Mutations in a nanobody designed against a Cro/CI family transcriptional regulator

The target is a Cro/CI family transcriptional regulator from Burkholderiales, possibly a single domain of that protein. The binder is a 126-residue nanobody. Every structure and binding outcome here is a prediction, and none has been measured.

Target sequence: MKHPIEKAAEIAGSEKALADWLGVTKAAVWQWKQEGRQPPIEHCPVIEKKTGGVVSRRELRPNDWAQIWPELVPLGQQELPNV

Starting nanobody: QVQLVESGGGLVQAGGSLRLSCAASGRTSSLLLMGWFRQAQGKEREFVATIIVVVGRTYYTNSVKGRFTISRDDATNTVYLQMNSLKPEDTAIYYCAAAPRLNVDLIDKPDFYDYWGQGTQVTVSS

Modelled complex:
């Protein structure tokens, strides 16, 4: 499975282009791809918007998106996981 | 390399409808955007509509919203522009365009698109 940051960089055309979108360094983009890392909360909506939804906030932060953006949880479909 | 071929242009009375087609061939799996621009006599090429290939999200210039619909057939790599309620100001050469990259802030810029068709004339008579 391709890392969502790698997918976003390909969509932007390069890691430099993705970094430029976000006002960060290429080194920061590279760090987000490392094990146990993820893009900062404030960058995820920008990536989602500029990619037109191809890379989503949910896939950028799979473990905590529902706590960060509760408005994305479908009404009447969600029960809190027991994990 | 990608080739784009438009069809479906013609002469139509105001209030009428036309459907444009754009068939893509070649290395089409790399495309992320396909859309339509138009150029009226003596004017610059202007954005009409575009579709994000993977997810099917669409964008339109304000003057065509509610009248034009862009859609795509994944099986044939063909994009359509359904044009309803046509007005004389819609008269233009319509160009299909495509790009292997995506930035939603630049979808309305001709320079963002790498591949272009030859254009098809749409003429709307009053």
């Amino acid at each position: 499975m391709k890392h969502p940051i790698e997918k976003a960089a390909e969509i932007a055309g390069s890691e430099k282009a993705l970094a430029d979108w976000l006002g960060v360094t290429k080194a920061a983009v590279w760090q987000w791809k490392q094990e146990g890392r993820q893009p900062p909360i404030e960058h995820c909506p920008v990536i989602e918007k500029k990619t037109g939804g191809v890379v989503s906030r949910r896939e950028l932060r799979p473990n905590d998106w529902a706590q960060i953006w509760p408005e994305l949880v479908p009404l009447g479909q969600q029960e809190l996981p027991n994990v | 390399q990608v080739q784009l071929v438009e069809s479906g242009g013609g002469l139509v009375q105001a209030g009428g409808s036309l459907r444009l087609s754009c068939a893509a061939s070649g290395r089409t799996s790399s495309l992320l955007l396909m859309g339509w621009f138009r150029q009226a006599q003596g004017k610059e090429r202007e954005f009409v509509a575009t579709i994000i290939v993977v997810v099917g999200r669409t964008y339109y210039t304000n003057s065509v919203k509610g009248r034009f619909t862009i859609s795509r057939d994944d099986a044939t790599n063909t994009v359509y522009l359904q044009m309803n309620s046509l007005k004389p100001e819609d008269t233009a050469i319509y160009y299909c365009a495509a790009a292997p990259r995506l930035n939603v802030d630049l979808i309305d810029k001709p320079d963002f698109y790498d591949y272009w068709g030859q254009g098809t004339q749409v003429t709307v008579s009053s």

The site on the target comprises helical residues E10, I11, A12, W21, K49, K50 and T51, and loop residues G13, G52, G53 and V54. Numbering is sequential along each chain and follows no antibody scheme. All mutations are in the binder, and each mutant is built from and compared with the baseline, the best design up to that point.

The first mutant combines N103->G and D105->Q in CDR3, and is predicted to interact far more weakly than the baseline. Originally, N103 rests against target W21 and D105 forms a salt bridge with target K50. The mutant lacks both that side chain and that charge, and cannot be placed reliably on the target. Either loss could be responsible.

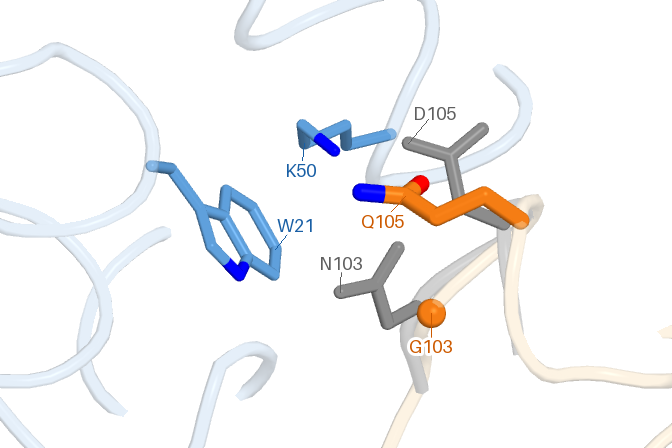
N103->G and D105->Q laid onto the earlier pose near target W21 and K50, with old side chains gray, new ones orange and target residues blue. Each close-up shows one of several predicted models, with close polar atoms joined by dashes; the description keeps to bonds found in a majority of the models.

For L102->F, also in CDR3, the prediction is a large loss. L102 makes a backbone hydrogen bond with target I11 and nestles against I11 and T51. With phenylalanine, no dependable binding arrangement emerges, suggesting that the ring is too bulky for this space.

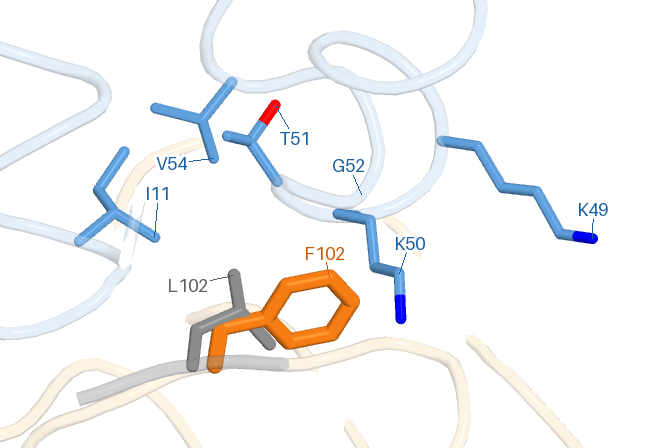
L102->F beside target I11, T51 and neighboring residues.

L102->I is expected to improve binding greatly and becomes the baseline. Isoleucine keeps the same backbone bond and the same partners, target I11 and T51, so the contacts do not explain the gain. Branching nearer the backbone may fit better or steady the loop.

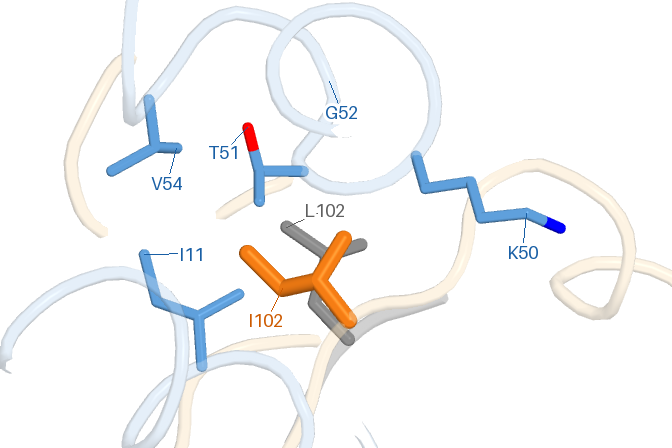
L102->I beside target I11, T51 and neighboring residues.

N103->D makes the predicted interaction stronger and is carried forward. Where asparagine only leans on target W21, aspartate also hydrogen-bonds to it, contacts target K50 and forms a salt bridge with that lysine. The side chains are nearly the same size, so the negative charge is the likely benefit.

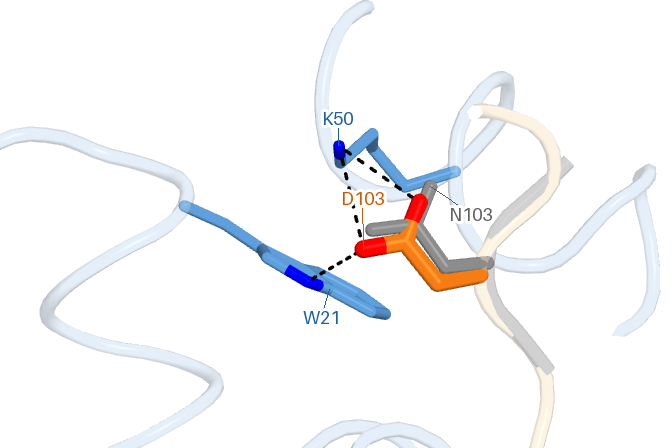
N103->D with target W21 and K50.

The computed result for V55->A, in CDR2, is essentially no change, and the baseline stands. Binder V55 lies against target V54, whereas alanine only grazes it. The binder's own V54 now meets target V54, which may compensate.

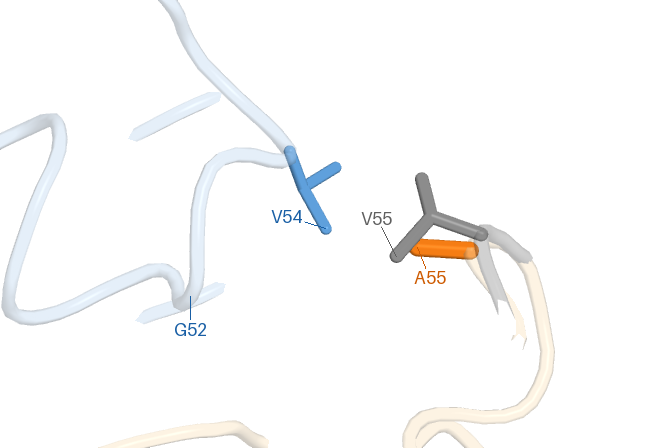
V55->A with target G52 and V54.

R57->Y in CDR2, together with I102->Q, is expected to weaken binding severely. In the baseline, R57 touches target G52 and hydrogen-bonds to its backbone, while I102 sits against target I11 and T51. The mutant has no credible placement. A polar amide probably suits that hydrophobic spot poorly, but the two effects cannot be separated.

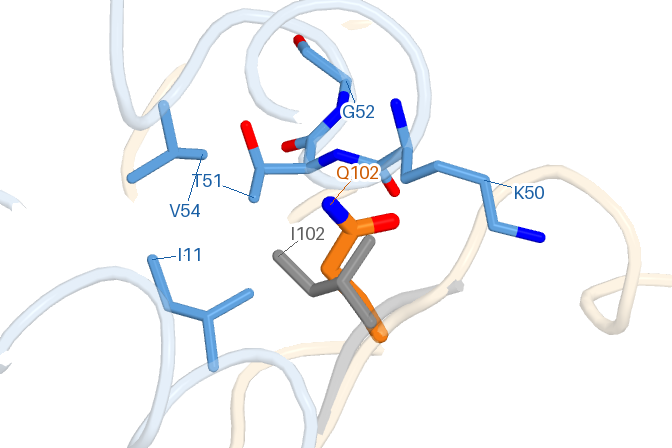
I102->Q laid onto the earlier pose near target I11 and T51.

Pairing V104->W with D105->Q in CDR3 makes the modelled interaction much weaker. V104 normally lies against target K50 and shares a backbone hydrogen bond with it, while D105 pairs with its charge. The mutant's position on the target is uncertain, perhaps through crowding by tryptophan, loss of the salt bridge, or both.

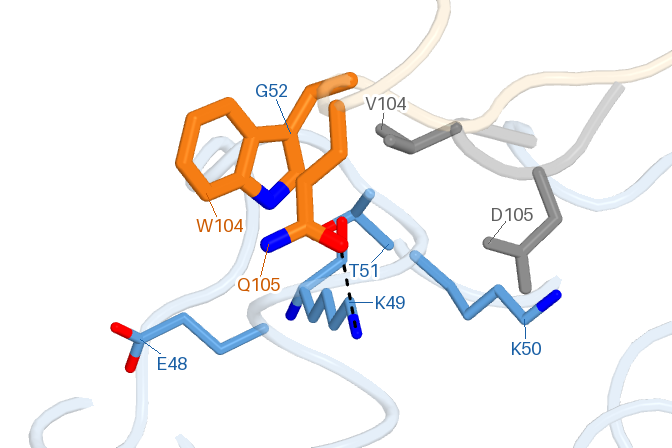
V104->W and D105->Q beside target residues E48 through G52.

The prediction for I52->V in CDR2 with I102->A is a large loss. Binder I52 rests on target G52, but valine merely brushes target T51, G52 and V54. A102 retains the backbone bond to target I11 while losing the close fit against I11 and T51. Backbone bonding apparently cannot make up for shortening both side chains.

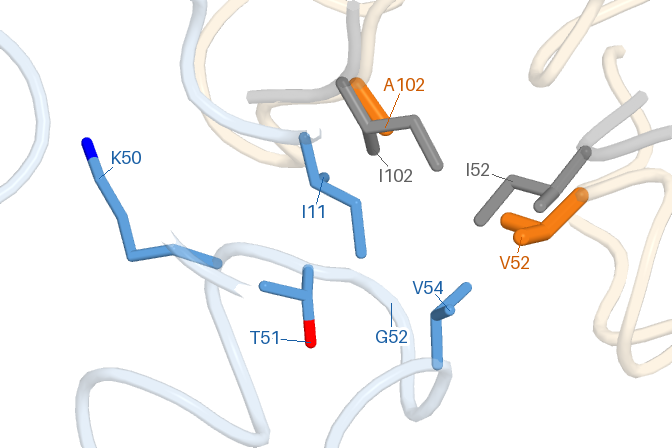
I52->V and I102->A near target I11, T51, G52 and V54.

V54->L, in the binder's CDR2, is expected to leave binding about as it is, and is not kept. The valine has no consistent target contact in this baseline, and leucine only just reaches target V54, probably too lightly to matter.

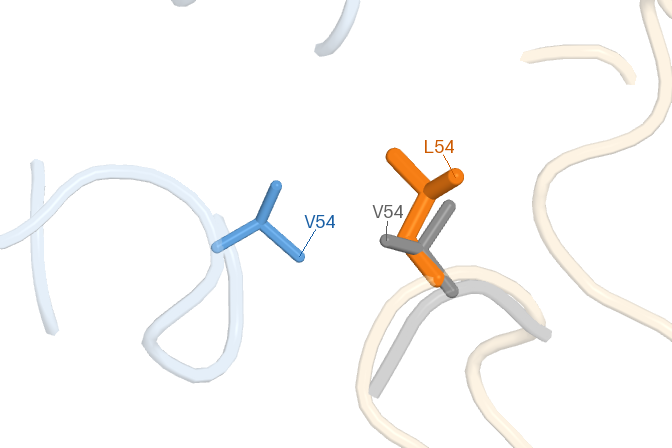
Binder V54->L opposite target V54.

D103->Y makes the predicted interaction far weaker. Aspartate provides a hydrogen bond to target W21 and a salt bridge to target K50, whereas the tyrosine mutant yields no reliable complex. A large, neutral ring cannot pair with the lysine's charge and may not fit here.

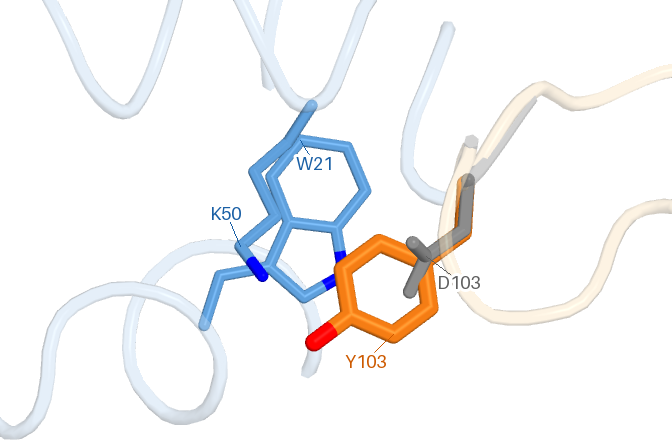
D103->Y with target W21 and K50.

The computed outcome for I52->Q with P100->R in CDR3 is a loss. Q52 keeps the contact with target G52 and adds a hydrogen bond to its backbone, while R100, like proline, only skims target E10. The contacts do not account for the decline, and neither mutation can be singled out.

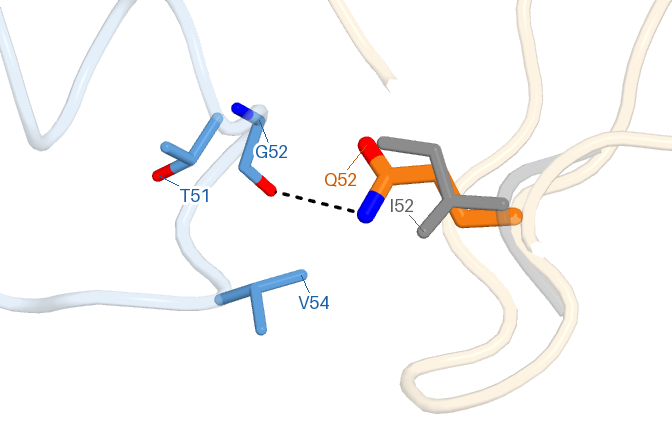
I52->Q with target T51, G52 and V54.

V55->L with P100->L is expected to improve binding, and both enter the baseline. L55 extends the valine's contact with target V54 to target G53, and binder V54 also settles against target V54. L100 remains marginal to target E10. Broader coverage of the target loop may help, but an effect of position 100 on CDR3 shape is also possible.

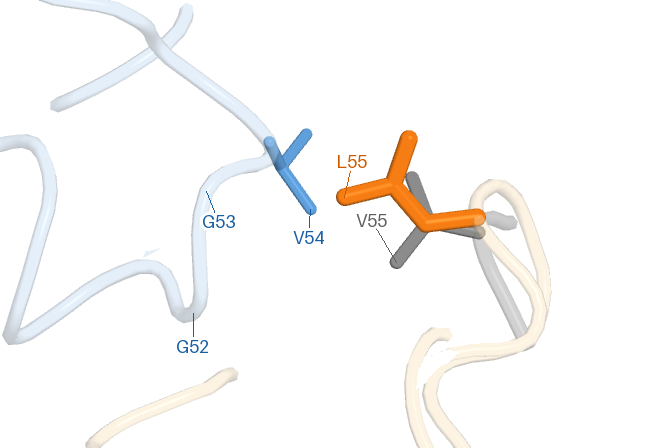
V55->L with target G52, G53 and V54.

L32->I, in CDR1, makes the modelled interaction weaker. Leucine lies against target I11, while isoleucine holds no consistent contact. The two are isomers, so leucine's branching farther from the backbone probably supplies the necessary reach.

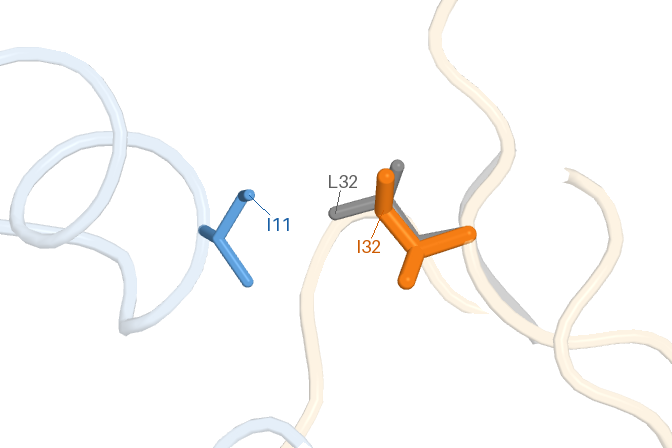
L32->I opposite target I11.

For L55->I, the prediction is no appreciable change, and leucine stays. Isoleucine keeps the contact with target V54 but gives up target G53. The G53 contact therefore seems dispensable, making it a doubtful explanation for the earlier gain.

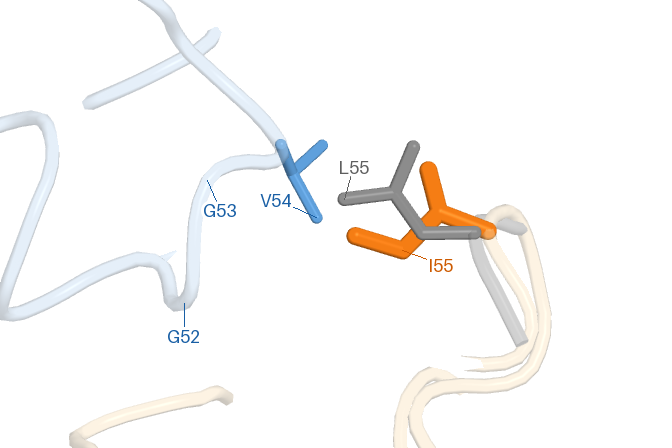
L55->I with target G52, G53 and V54.

I52->G with R57->F is expected to weaken binding sharply. Both original residues engage target G52, I52 by close contact and R57 by a hydrogen bond to the backbone. Glycine has no side chain and phenylalanine's cannot donate that bond, which together may explain why no convincing complex forms.

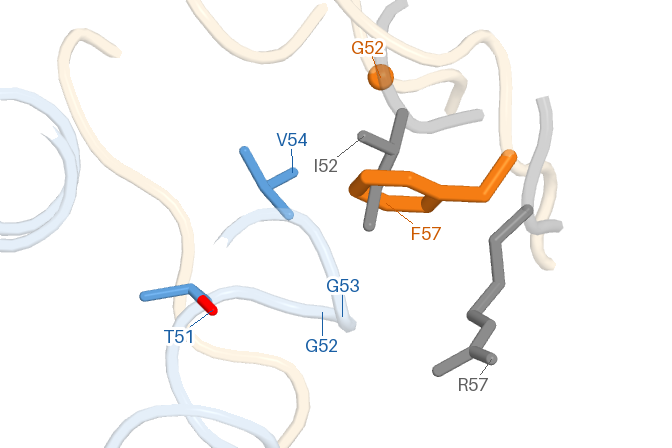
I52->G and R57->F beside target residues T51 through V54.

D103->R makes the predicted interaction much weaker. Aspartate bonds with target W21 and K50, but the arginine mutant cannot be positioned with any certainty. A long, positive side chain next to K50 plausibly replaces attraction with repulsion.

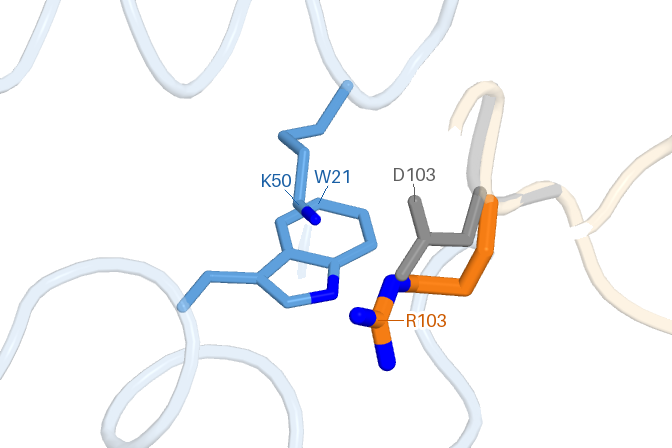
D103->R laid onto the earlier pose near target W21 and K50.

The computed result for R57->L is a loss. Leucine only grazes target G52 and cannot reproduce the arginine's hydrogen bond to its backbone. This single mutation suggests that the bond contributes to binding.

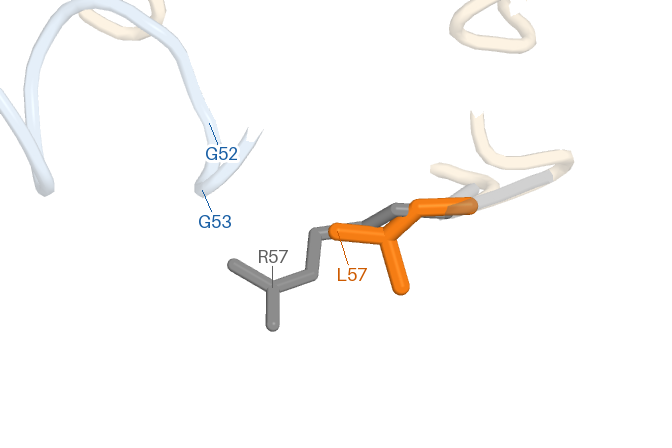
R57->L with target G52 and G53.

R57->E with Y59->D, both in CDR2, is expected to weaken binding. E57 trades the hydrogen bond to target G52 for a faint contact, and D59 loses the tyrosine's slight touch on the same residue. Binder V54 also leaves target V54. Losing the arginine's bond again is a plausible cause, though Y59->D may contribute.

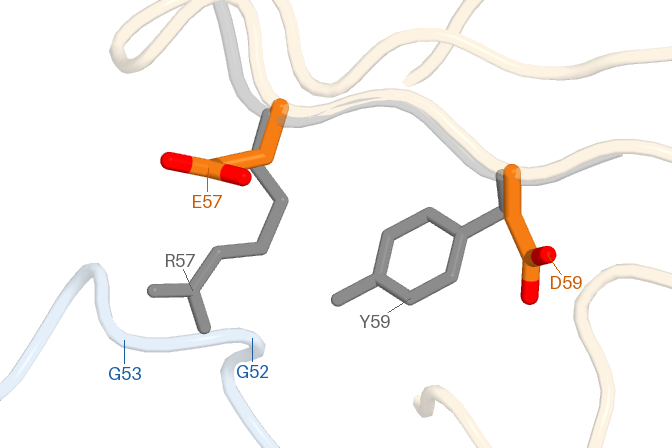
R57->E and Y59->D with target G52 and G53.

V104->E makes the modelled interaction far weaker. Valine lies against target K50 and bonds to it backbone to backbone, whereas the glutamate mutant finds no dependable placement. Although an acid might seem to suit a lysine, this position appears to need a compact nonpolar side chain.

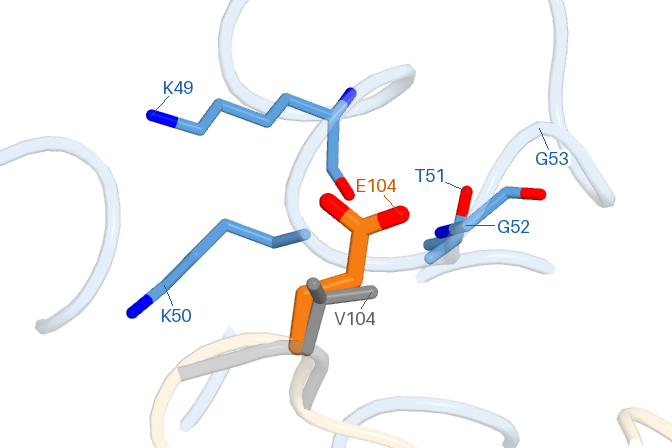
V104->E laid onto the earlier pose near target residues K49 through G53.

The best design overall carries V55->L, P100->L, L102->I and N103->D. It is predicted to bind far better than the starting nanobody, and its interface is modelled with confidence.

Final nanobody: QVQLVESGGGLVQAGGSLRLSCAASGRTSSLLLMGWFRQAQGKEREFVATIIVVLGRTYYTNSVKGRFTISRDDATNTVYLQMNSLKPEDTAIYYCAAALRIDVDLIDKPDFYDYWGQGTQVTVSS

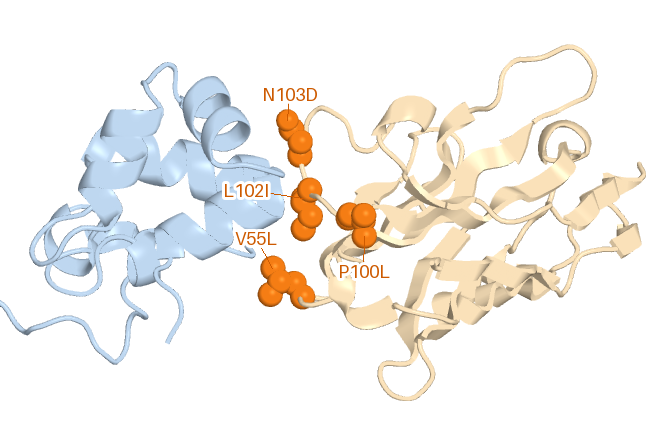
The final complex, with the target pale blue, the binder pale orange and side chains that differ from the start as orange spheres.

The predictions favor an interface centered on binder residues 102 to 105, with backbone hydrogen bonds to target I11 and K50. Position 102 needs a medium aliphatic side chain against target I11 and T51, with isoleucine preferred. Position 103 favors aspartate, which engages both target W21 and K50. Valine suits position 104. D105 adds a salt bridge to target K50, although it is never mutated alone.

Around this core, the predictions favor binder L32 reaching target I11, and binder R57 donating a hydrogen bond to the backbone of target G52. Binder I52 rests on that same glycine, with replacements tested only in pairs. Binder positions 54 and 55 tolerate the aliphatic swaps tried, and the separate value of L100 is unresolved. The changes to avoid are an aromatic ring at 102 or 103, a positive charge at 103, an acid at 104, isoleucine at 32, loss of the arginine at 57, and shortening 52 and 102 together.